Student: How does a small binder grip a mostly helical, greasy surface with charged side chains scattered around it? The target is a sulfate transporter from Gammaproteobacteria, possibly just one domain of it.

Target sequence: MSAQVTRGEQGVIALAGQLNFDSAMDVRKQLQQNLADTQGDITLDLSGVEHSNSVGLALILLVARIVSERGDQLRVVSMPAGLESIARVCELDDWLTTLAA

Starting 67-residue minibinder: MSRFEIIEKNFEDPESVLEYAREIIRRFEGDREKRKLALFFFIAYLMLNFDNPKEEAIRRIEEVEKE

The predicted pose of the binder on its target:
């Protein structure tokens, strides 16, 4: 089972499914496409993520870099507890808090 | 090493990759599970954010682990 990226209203981009090395490159492609089609500040909605390993954290960083480079703000909602734990080990928990809604 | 250092670093330079991998290994000396998690994240980060193929990132990290 792969993962999906969909657009919502008001700058929402939703991520769903399984975030792992098998899905990583497809998810990146979809994120890049949806970010290119969406102007302004971005809300990354993770409520549909069923499972994630460290790939999920790397994908959040990818989105953050893209949004920041264009001068916009990124907000992340519905962070899975597993990703918060991974962020803490990787010393990204304080940074991730700056993105939380 | 600062908490945001990874996101400010440019990993297009191979030596920067090796240096950061060494720091992960040093930081988690004695905690194999956390070290594996941090290295796994670093591989994913390199692949997705710097177009460093997974196999190449693994090879570089394995070289550091032999040190």
């Amino acid at each position: 089972m792969s993962a999906q990226v969909t657009r919502g209203e008001q700058g929402v981009i939703a991520l769903a499914g399984q975030l792992n090395f098998d899905s990583a490159m497809d998810v990146r492609k979809q994120l890049q496409q949806n970010l290119a089609d969406t102007q302004g500040d971005i809300t990354l909605d993770l409520s549909g993520v069923e499972h994630s390993n460290s790939v999920g954290l790397a994908l959040i960083l990818l989105v953050a870099r893209i949004v920041s480079e264009r001068g916009d703000q990124l907000r992340v909602v519905s962070m899975p507890a597993g990703l918060e734990s991974i962020a803490r080990v990787c010393e990204l928990d304080d940074w991730l808090t700056t993105l939380a809604a | 090493m600062s908490r945001f250092e990874i996101i400010e670093k440019n990993f297009e330079d191979p030596e920067s990759v090796l240096e950061y991998a060494r720091e992960i290994i040093r930081r988690f000396e004695g905690d194999r599970e956390k070290r594996k998690l941090a290295l796994f994240f670093f591989i994913a980060y390199l692949m997705l954010n710097f177009d460093n193929p997974k196999e190449e990132a693994i090879r570089r990290i394995e070289e550091v682990e032999k040190e």

Tutor: It has to cover nonpolar side chains while accommodating the charges. Every structure and binding outcome here comes from computation rather than experiment. Each trial is compared with the parent sequence, the best design so far.

Student: Does changing binder Leu48 to Glu gain or lose affinity?

Tutor: It loses a great deal of predicted affinity. Leu48, on the binder's third helix, lies against target Ala24, Arg28, Ala58 and Leu59. With Glu, no reliable complex emerges. Burying a carboxylate there probably costs more than the nearby arginine repays.

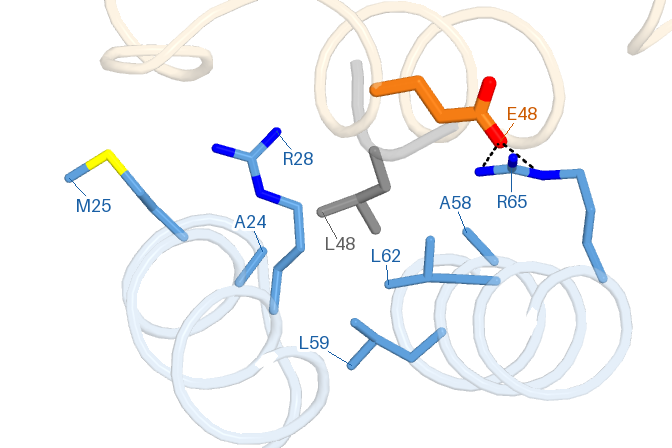
Leu48 to Glu near target Ala24, Arg28 and Leu59, with the old side chain gray, the new one orange and target residues blue. Throughout, dashed lines are the polar contacts of just the one model drawn; a bond that most other predictions lack is treated as absent in the text.

Student: With Phe4 to Gln, Ile7 to Ala and Phe41 to Gly, is binding tightened or loosened?

Tutor: Greatly loosened, by the look of the prediction. Binder Phe4 and Ile7, on the first helix, cover target Trp95, while binder Phe41 sits among target Leu57, Ala58, Cys90 and Leu92. The variant finds no dependable placement. All three edits remove nonpolar surface, so none can be singled out.

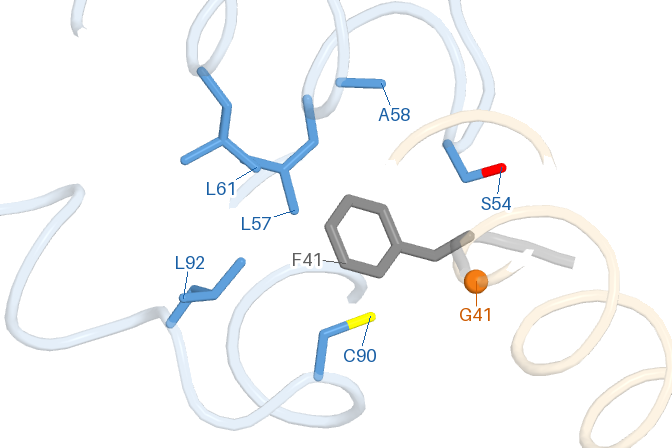
Phe41 to Gly beside target Leu57, Ala58, Cys90 and Leu92.

Student: Verdict on Ile6 to Val, Phe41 to Tyr and Ile43 to Pro?

Tutor: Strongly detrimental in the model. Binder Ile6 only grazes target Leu92, and binder Ile43 meets target Phe21; afterwards the docking is uncertain. Proline may disrupt the third helix, or tyrosine's hydroxyl may suit the pocket poorly.

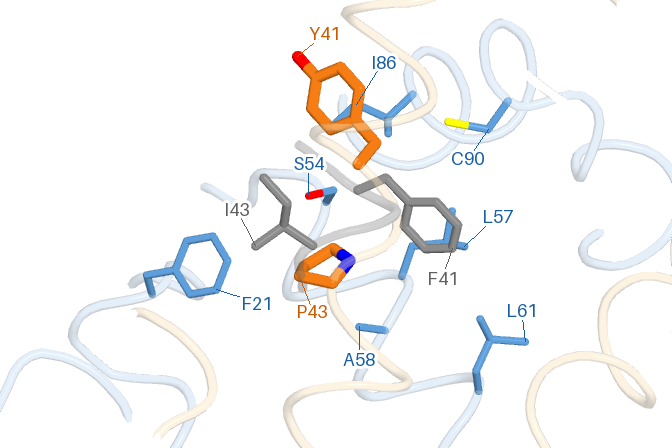
Phe41 to Tyr and Ile43 to Pro, with target Phe21, Leu57 and Cys90.

Student: Is Ala38 to Lys expected to keep, gain or lose binding?

Tutor: Likely to lose much of it. Binder Ala38 just brushes target Cys90. Lysine contacts that residue and forms a salt bridge with target Glu91, but binder Ile7 leaves target Leu61 and Trp95. The longer side chain may push the first helix out of position.

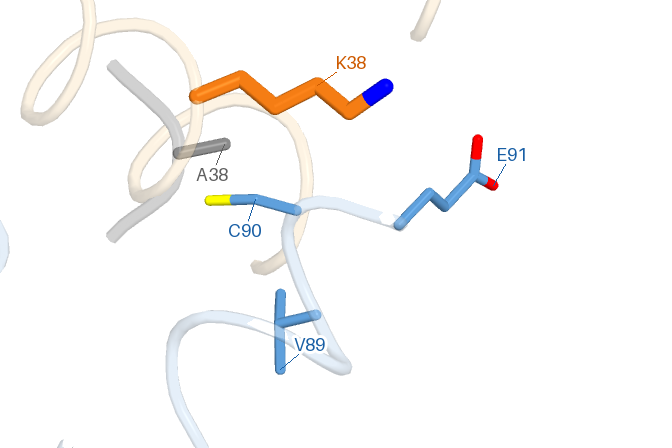
Ala38 to Lys near target Val89, Cys90 and Glu91.

Student: Is the Arg27 to Met variant a poorer binder than the parent sequence?

Tutor: Yes, it is predicted to be poorer. On the binder's second helix, Met27 still touches target Glu91 but cannot form arginine's salt bridge. Binder Ile43 and Lys54 also lose target Phe21, so the cause need not be local.

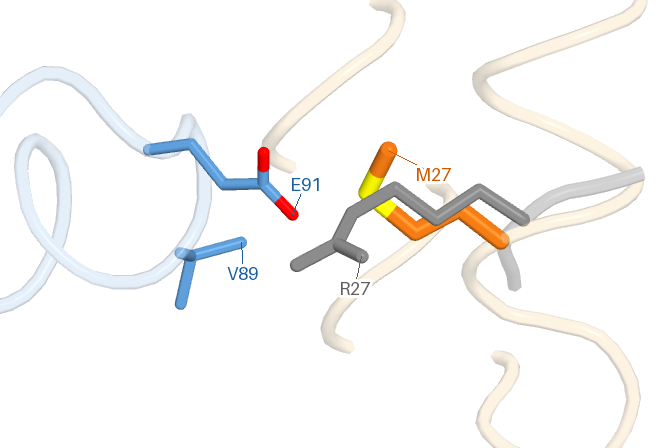
Arg27 to Met beside target Val89 and Glu91.

Student: Do Ile43 to Tyr, Ala44 to Ser and Lys54 to Tyr impair binding?

Tutor: Yes, modelled binding is impaired. All three original residues touch target Phe21. Neither tyrosine settles against the target, and the serine keeps only target Val55. Uncovering that aromatic ring plausibly explains the loss.

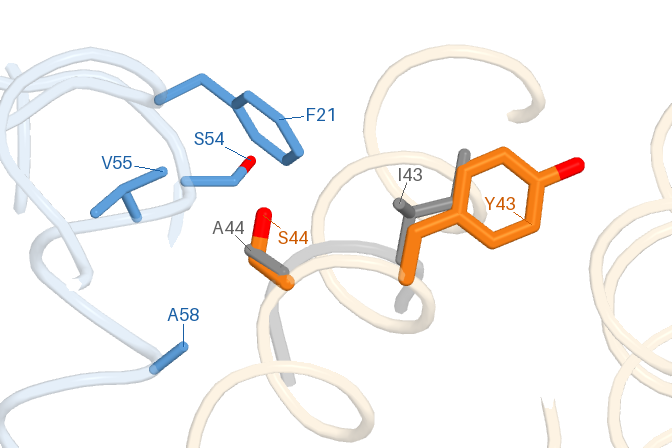
Ala44 to Ser and Ile43 to Tyr near target Phe21 and Val55.

Student: Do Phe4 to Trp, Lys34 to Val and Tyr45 to Ile gain or lose affinity?

Tutor: They gain predicted affinity, giving a new parent sequence. Where Phe4 meets target Asp94 and Trp95, the larger Trp4 spans target Leu61, Ala64, Arg65, Ser68 and Trp95, hydrogen bonding to Ser68. Binder Val34 keeps lysine's contact with target Val89, and binder Ile45 adds target Ala58 to its Leu61 contact. Better nonpolar coverage may help, but the credit belongs to the set.

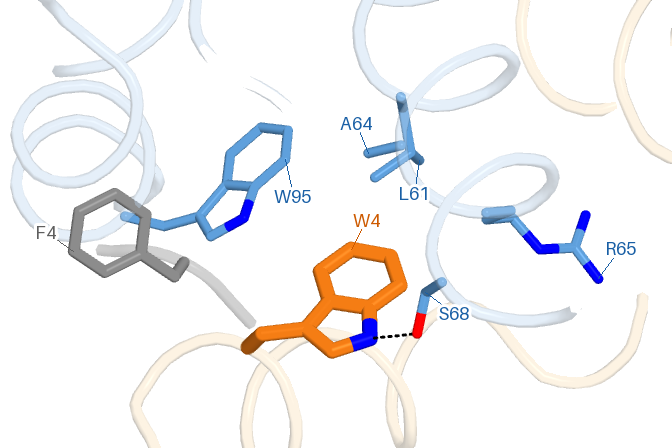
Phe4 to Trp near target Ala64, Ser68 and Trp95, with the old binder laid onto the new pose.

Student: With Phe40 to Tyr, Phe41 to Trp and Asp51 to Glu, is binding tightened or loosened?

Tutor: Much loosened, the model suggests. Binder Trp41 keeps phenylalanine's partners and adds target Ser54 and Ile86, and binder Glu51 retains the salt bridge to target Arg28. But Tyr40 only skims target Phe21, which Phe40 rests against, and binder Trp4 loses its hydrogen bond. Extra bulk may unsettle the fit.

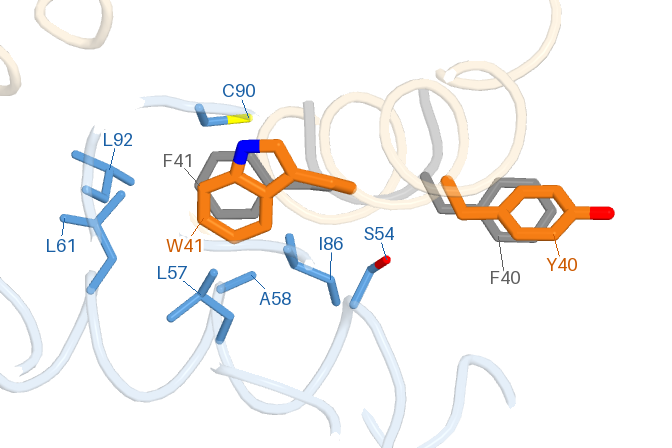
Phe41 to Trp and Phe40 to Tyr, with target Ser54, Leu57, Ile86 and Leu92.

Student: Verdict on Ile24 to Leu?

Tutor: Detrimental, as computed. Both side chains reach from the binder's second helix to target Cys90 and Glu91, so the contacts don't explain it.

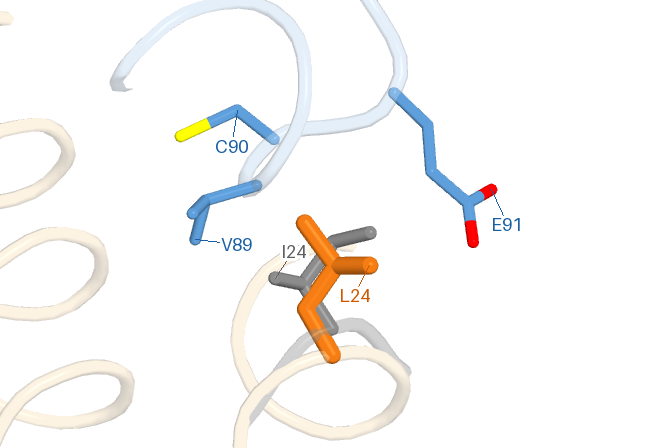
Ile24 to Leu beside target Val89, Cys90 and Glu91.

Student: Is Leu48 to Ile expected to keep, gain or lose binding?

Tutor: Likely to keep it, and the parent sequence stays unchanged. Isoleucine retains target Ala24, Arg28 and Leu59, trading Met25 for Ala58 and Leu62. The backbone hydrogen bond to target Arg28 survives. Given the glutamate result, nonpolar character seems to matter more here than branching.

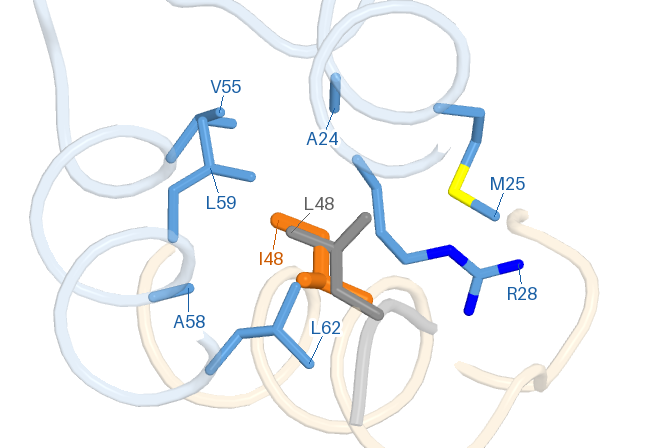
Leu48 to Ile among target Ala24, Met25, Arg28, Leu59 and Leu62.

Student: Is the Arg27 to Ser variant a poorer binder?

Tutor: No, it is predicted to be better, and becomes the parent sequence. Serine gives up the salt bridge to target Glu91 and makes no lasting target contact. Meanwhile binder Ile6 gains target Leu92 and binder Phe42 gains target Cys90, though Trp4 loses some contacts. Perhaps a small residue lets the helices settle where methionine does not, although methionine is tested in an earlier parent sequence.

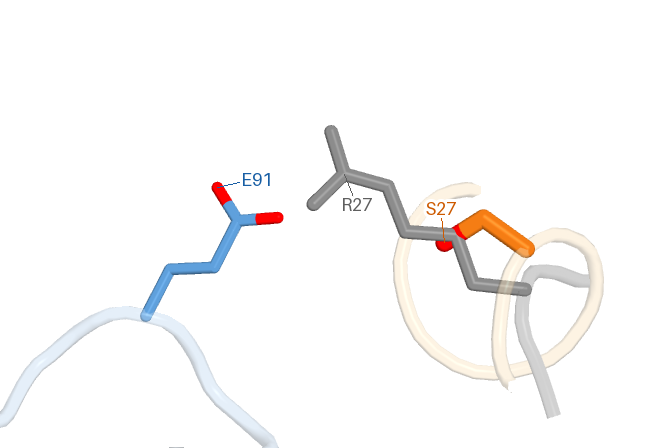
Arg27 to Ser near target Glu91.

Student: Do Ile24 to Leu, Phe28 to Tyr and Phe41 to Met impair binding?

Tutor: Yes, severely in the prediction. Binder Tyr28, in a loop, adds a hydrogen bond to the backbone of target Val89, but Leu24 loses its contact with that valine. Binder Met41 keeps target Cys90 and gains Ser54 while dropping Leu57, Ala58 and Leu92. A poorly filled pocket may contribute, though Leu24 is already unfavorable alone.

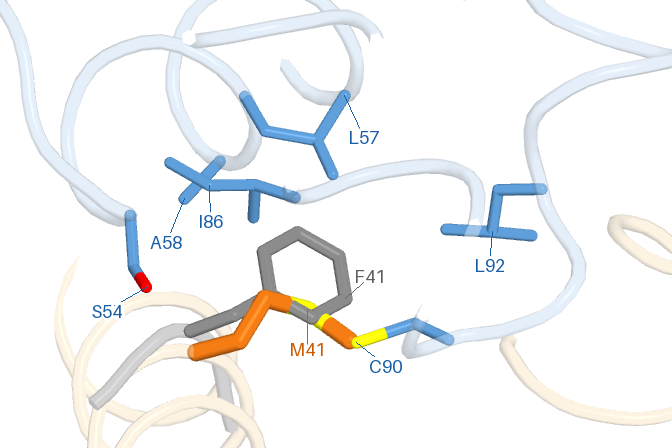
Phe41 to Met, with target Ser54, Leu57, Cys90 and Leu92.

Student: Do Ile7 to Leu, Tyr20 to Leu and Phe41 to Val gain or lose affinity?

Tutor: They lose predicted affinity heavily, leaving no trustworthy arrangement. In the parent sequence, Ile7 touches target Arg65 and Trp95, and Tyr20 hydrogen bonds to the backbone of target Cys90. Leucine lacks that hydroxyl, and valine is much smaller than Phe41; any of the edits could matter.

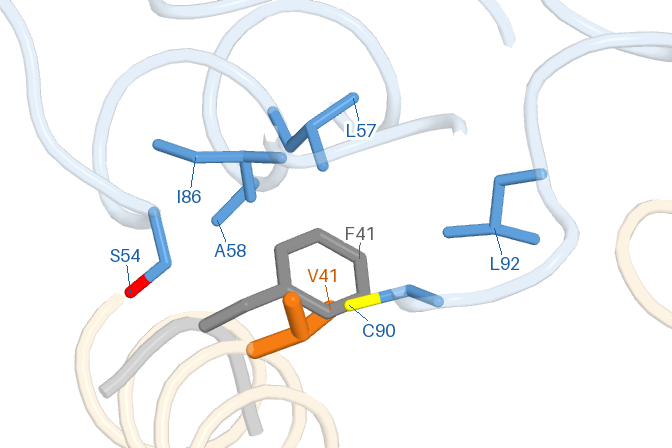
Phe41 to Val near target Leu57, Ala58, Cys90 and Leu92.

Student: With Phe42 to Ala, is binding tightened or loosened?

Tutor: Sharply loosened, by the look of the model. Binder Phe42 touches target Cys90, which alanine does not hold. Binder Ile6 and Ile24 lose target contacts too, suggesting that the ring braces the binder's other helices.

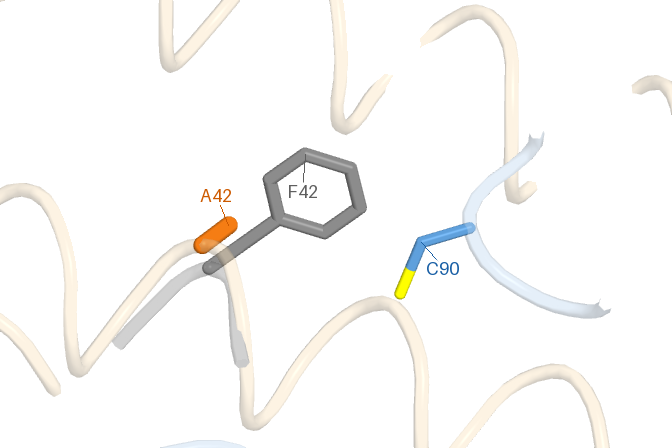
Phe42 to Ala beside target Cys90.

Student: Verdict on Phe40 to Leu, Phe42 to His and Leu48 to Glu?

Tutor: Highly detrimental, as predicted, with no credible binding geometry. The edits replace the binder rings that touch target Phe21 and Cys90, and again put a charge beside target Ala24 and Leu59. The glutamate could suffice, judging by its earlier effect alone.

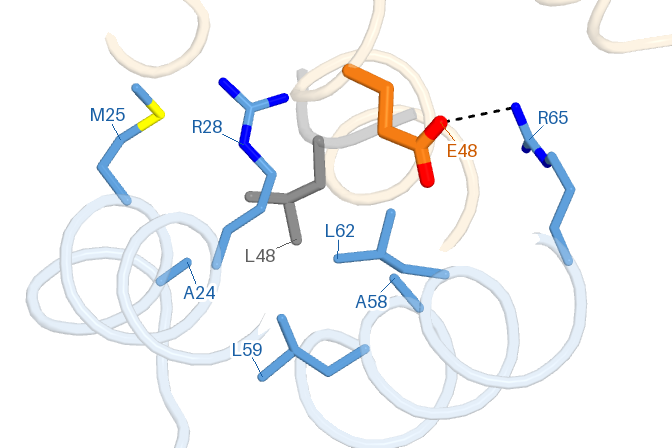
Leu48 to Glu among target Ala24, Met25, Arg28 and Leu59.

Student: Is Leu37 to Trp expected to keep, gain or lose binding?

Tutor: Likely to gain, and it is carried forward. On the binder's third helix, Trp37 keeps the backbone hydrogen bond to target Ser54 and the contact with Ile86, and extends over target Ser85 and Val89. The broad ring probably covers this patch better. Binder Phe42 loses target Cys90, hinting that its value is mainly structural.

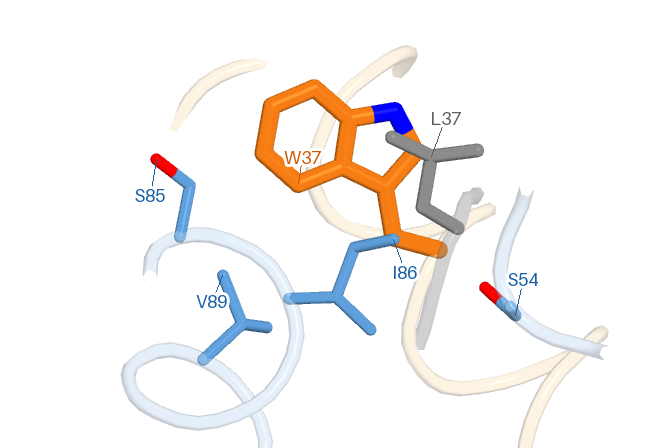
Leu37 to Trp, with target Ser54, Ser85, Ile86 and Val89.

Student: Is the variant with Trp4 to Leu, Phe41 to Leu and Ile45 to Tyr a poorer binder?

Tutor: Yes, far poorer in the prediction, and its placement is unresolved. The edits shrink the binder side chains against target Trp95 and Leu57, and enlarge the one against target Ala58 and Leu61. Shape mismatch is plausible, but the effects cannot be separated.

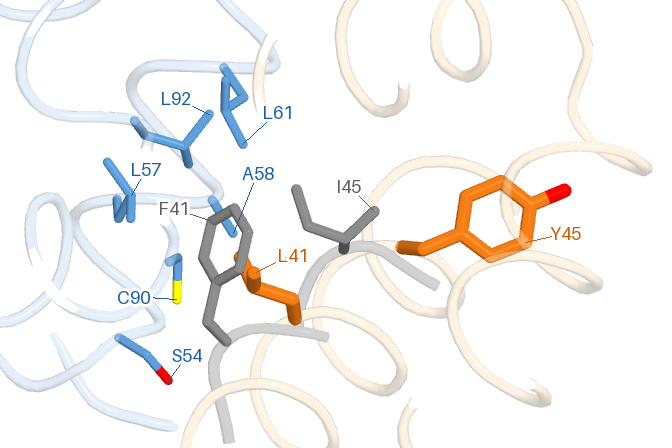
Phe41 to Leu and Ile45 to Tyr near target Leu57, Ala58 and Leu61.

Student: Which design is best overall?

Tutor: The one carrying Phe4 to Trp, Arg27 to Ser, Lys34 to Val, Leu37 to Trp and Tyr45 to Ile. It is predicted to bind far better than the start, with a confidently modelled interface.

Final sequence: MSRWEIIEKNFEDPESVLEYAREIIRSFEGDREVRKWALFFFIAILMLNFDNPKEEAIRRIEEVEKE

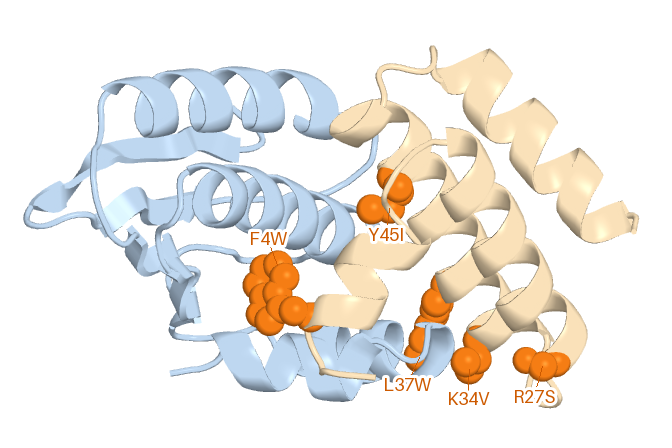
The whole final complex, target pale blue and binder pale orange, with side chains that differ from the start as orange spheres.

Student: So what does this target want from a binder?

Tutor: The predictions favor a nonpolar third helix: Trp37 over target Ile86 and Val89, Phe41 among target Leu57, Ala58, Cys90 and Leu92, and Leu or Ile at binder position 48 beside target Ala24 and Leu59. Every variant replacing Phe41 fares much worse, though always alongside other edits. Binder Phe40, Ile43 and Ala44 cover target Phe21, with Phe42 apparently supporting the fold.

They also favor Trp4 near target Trp95, with Val34 and Ile45, as a group, along with Ile at binder position 24 and a small Ser at 27. The best design retains polar links from binder Tyr20 to the backbone of target Cys90, from Asn49 to target Arg65, and from Asp51 to target Arg28. The predictions argue against charge at binder positions 38 and 48, shrinking Phe42, uncovering target Phe21, and pursuing a salt bridge to target Glu91 at the expense of nonpolar fit.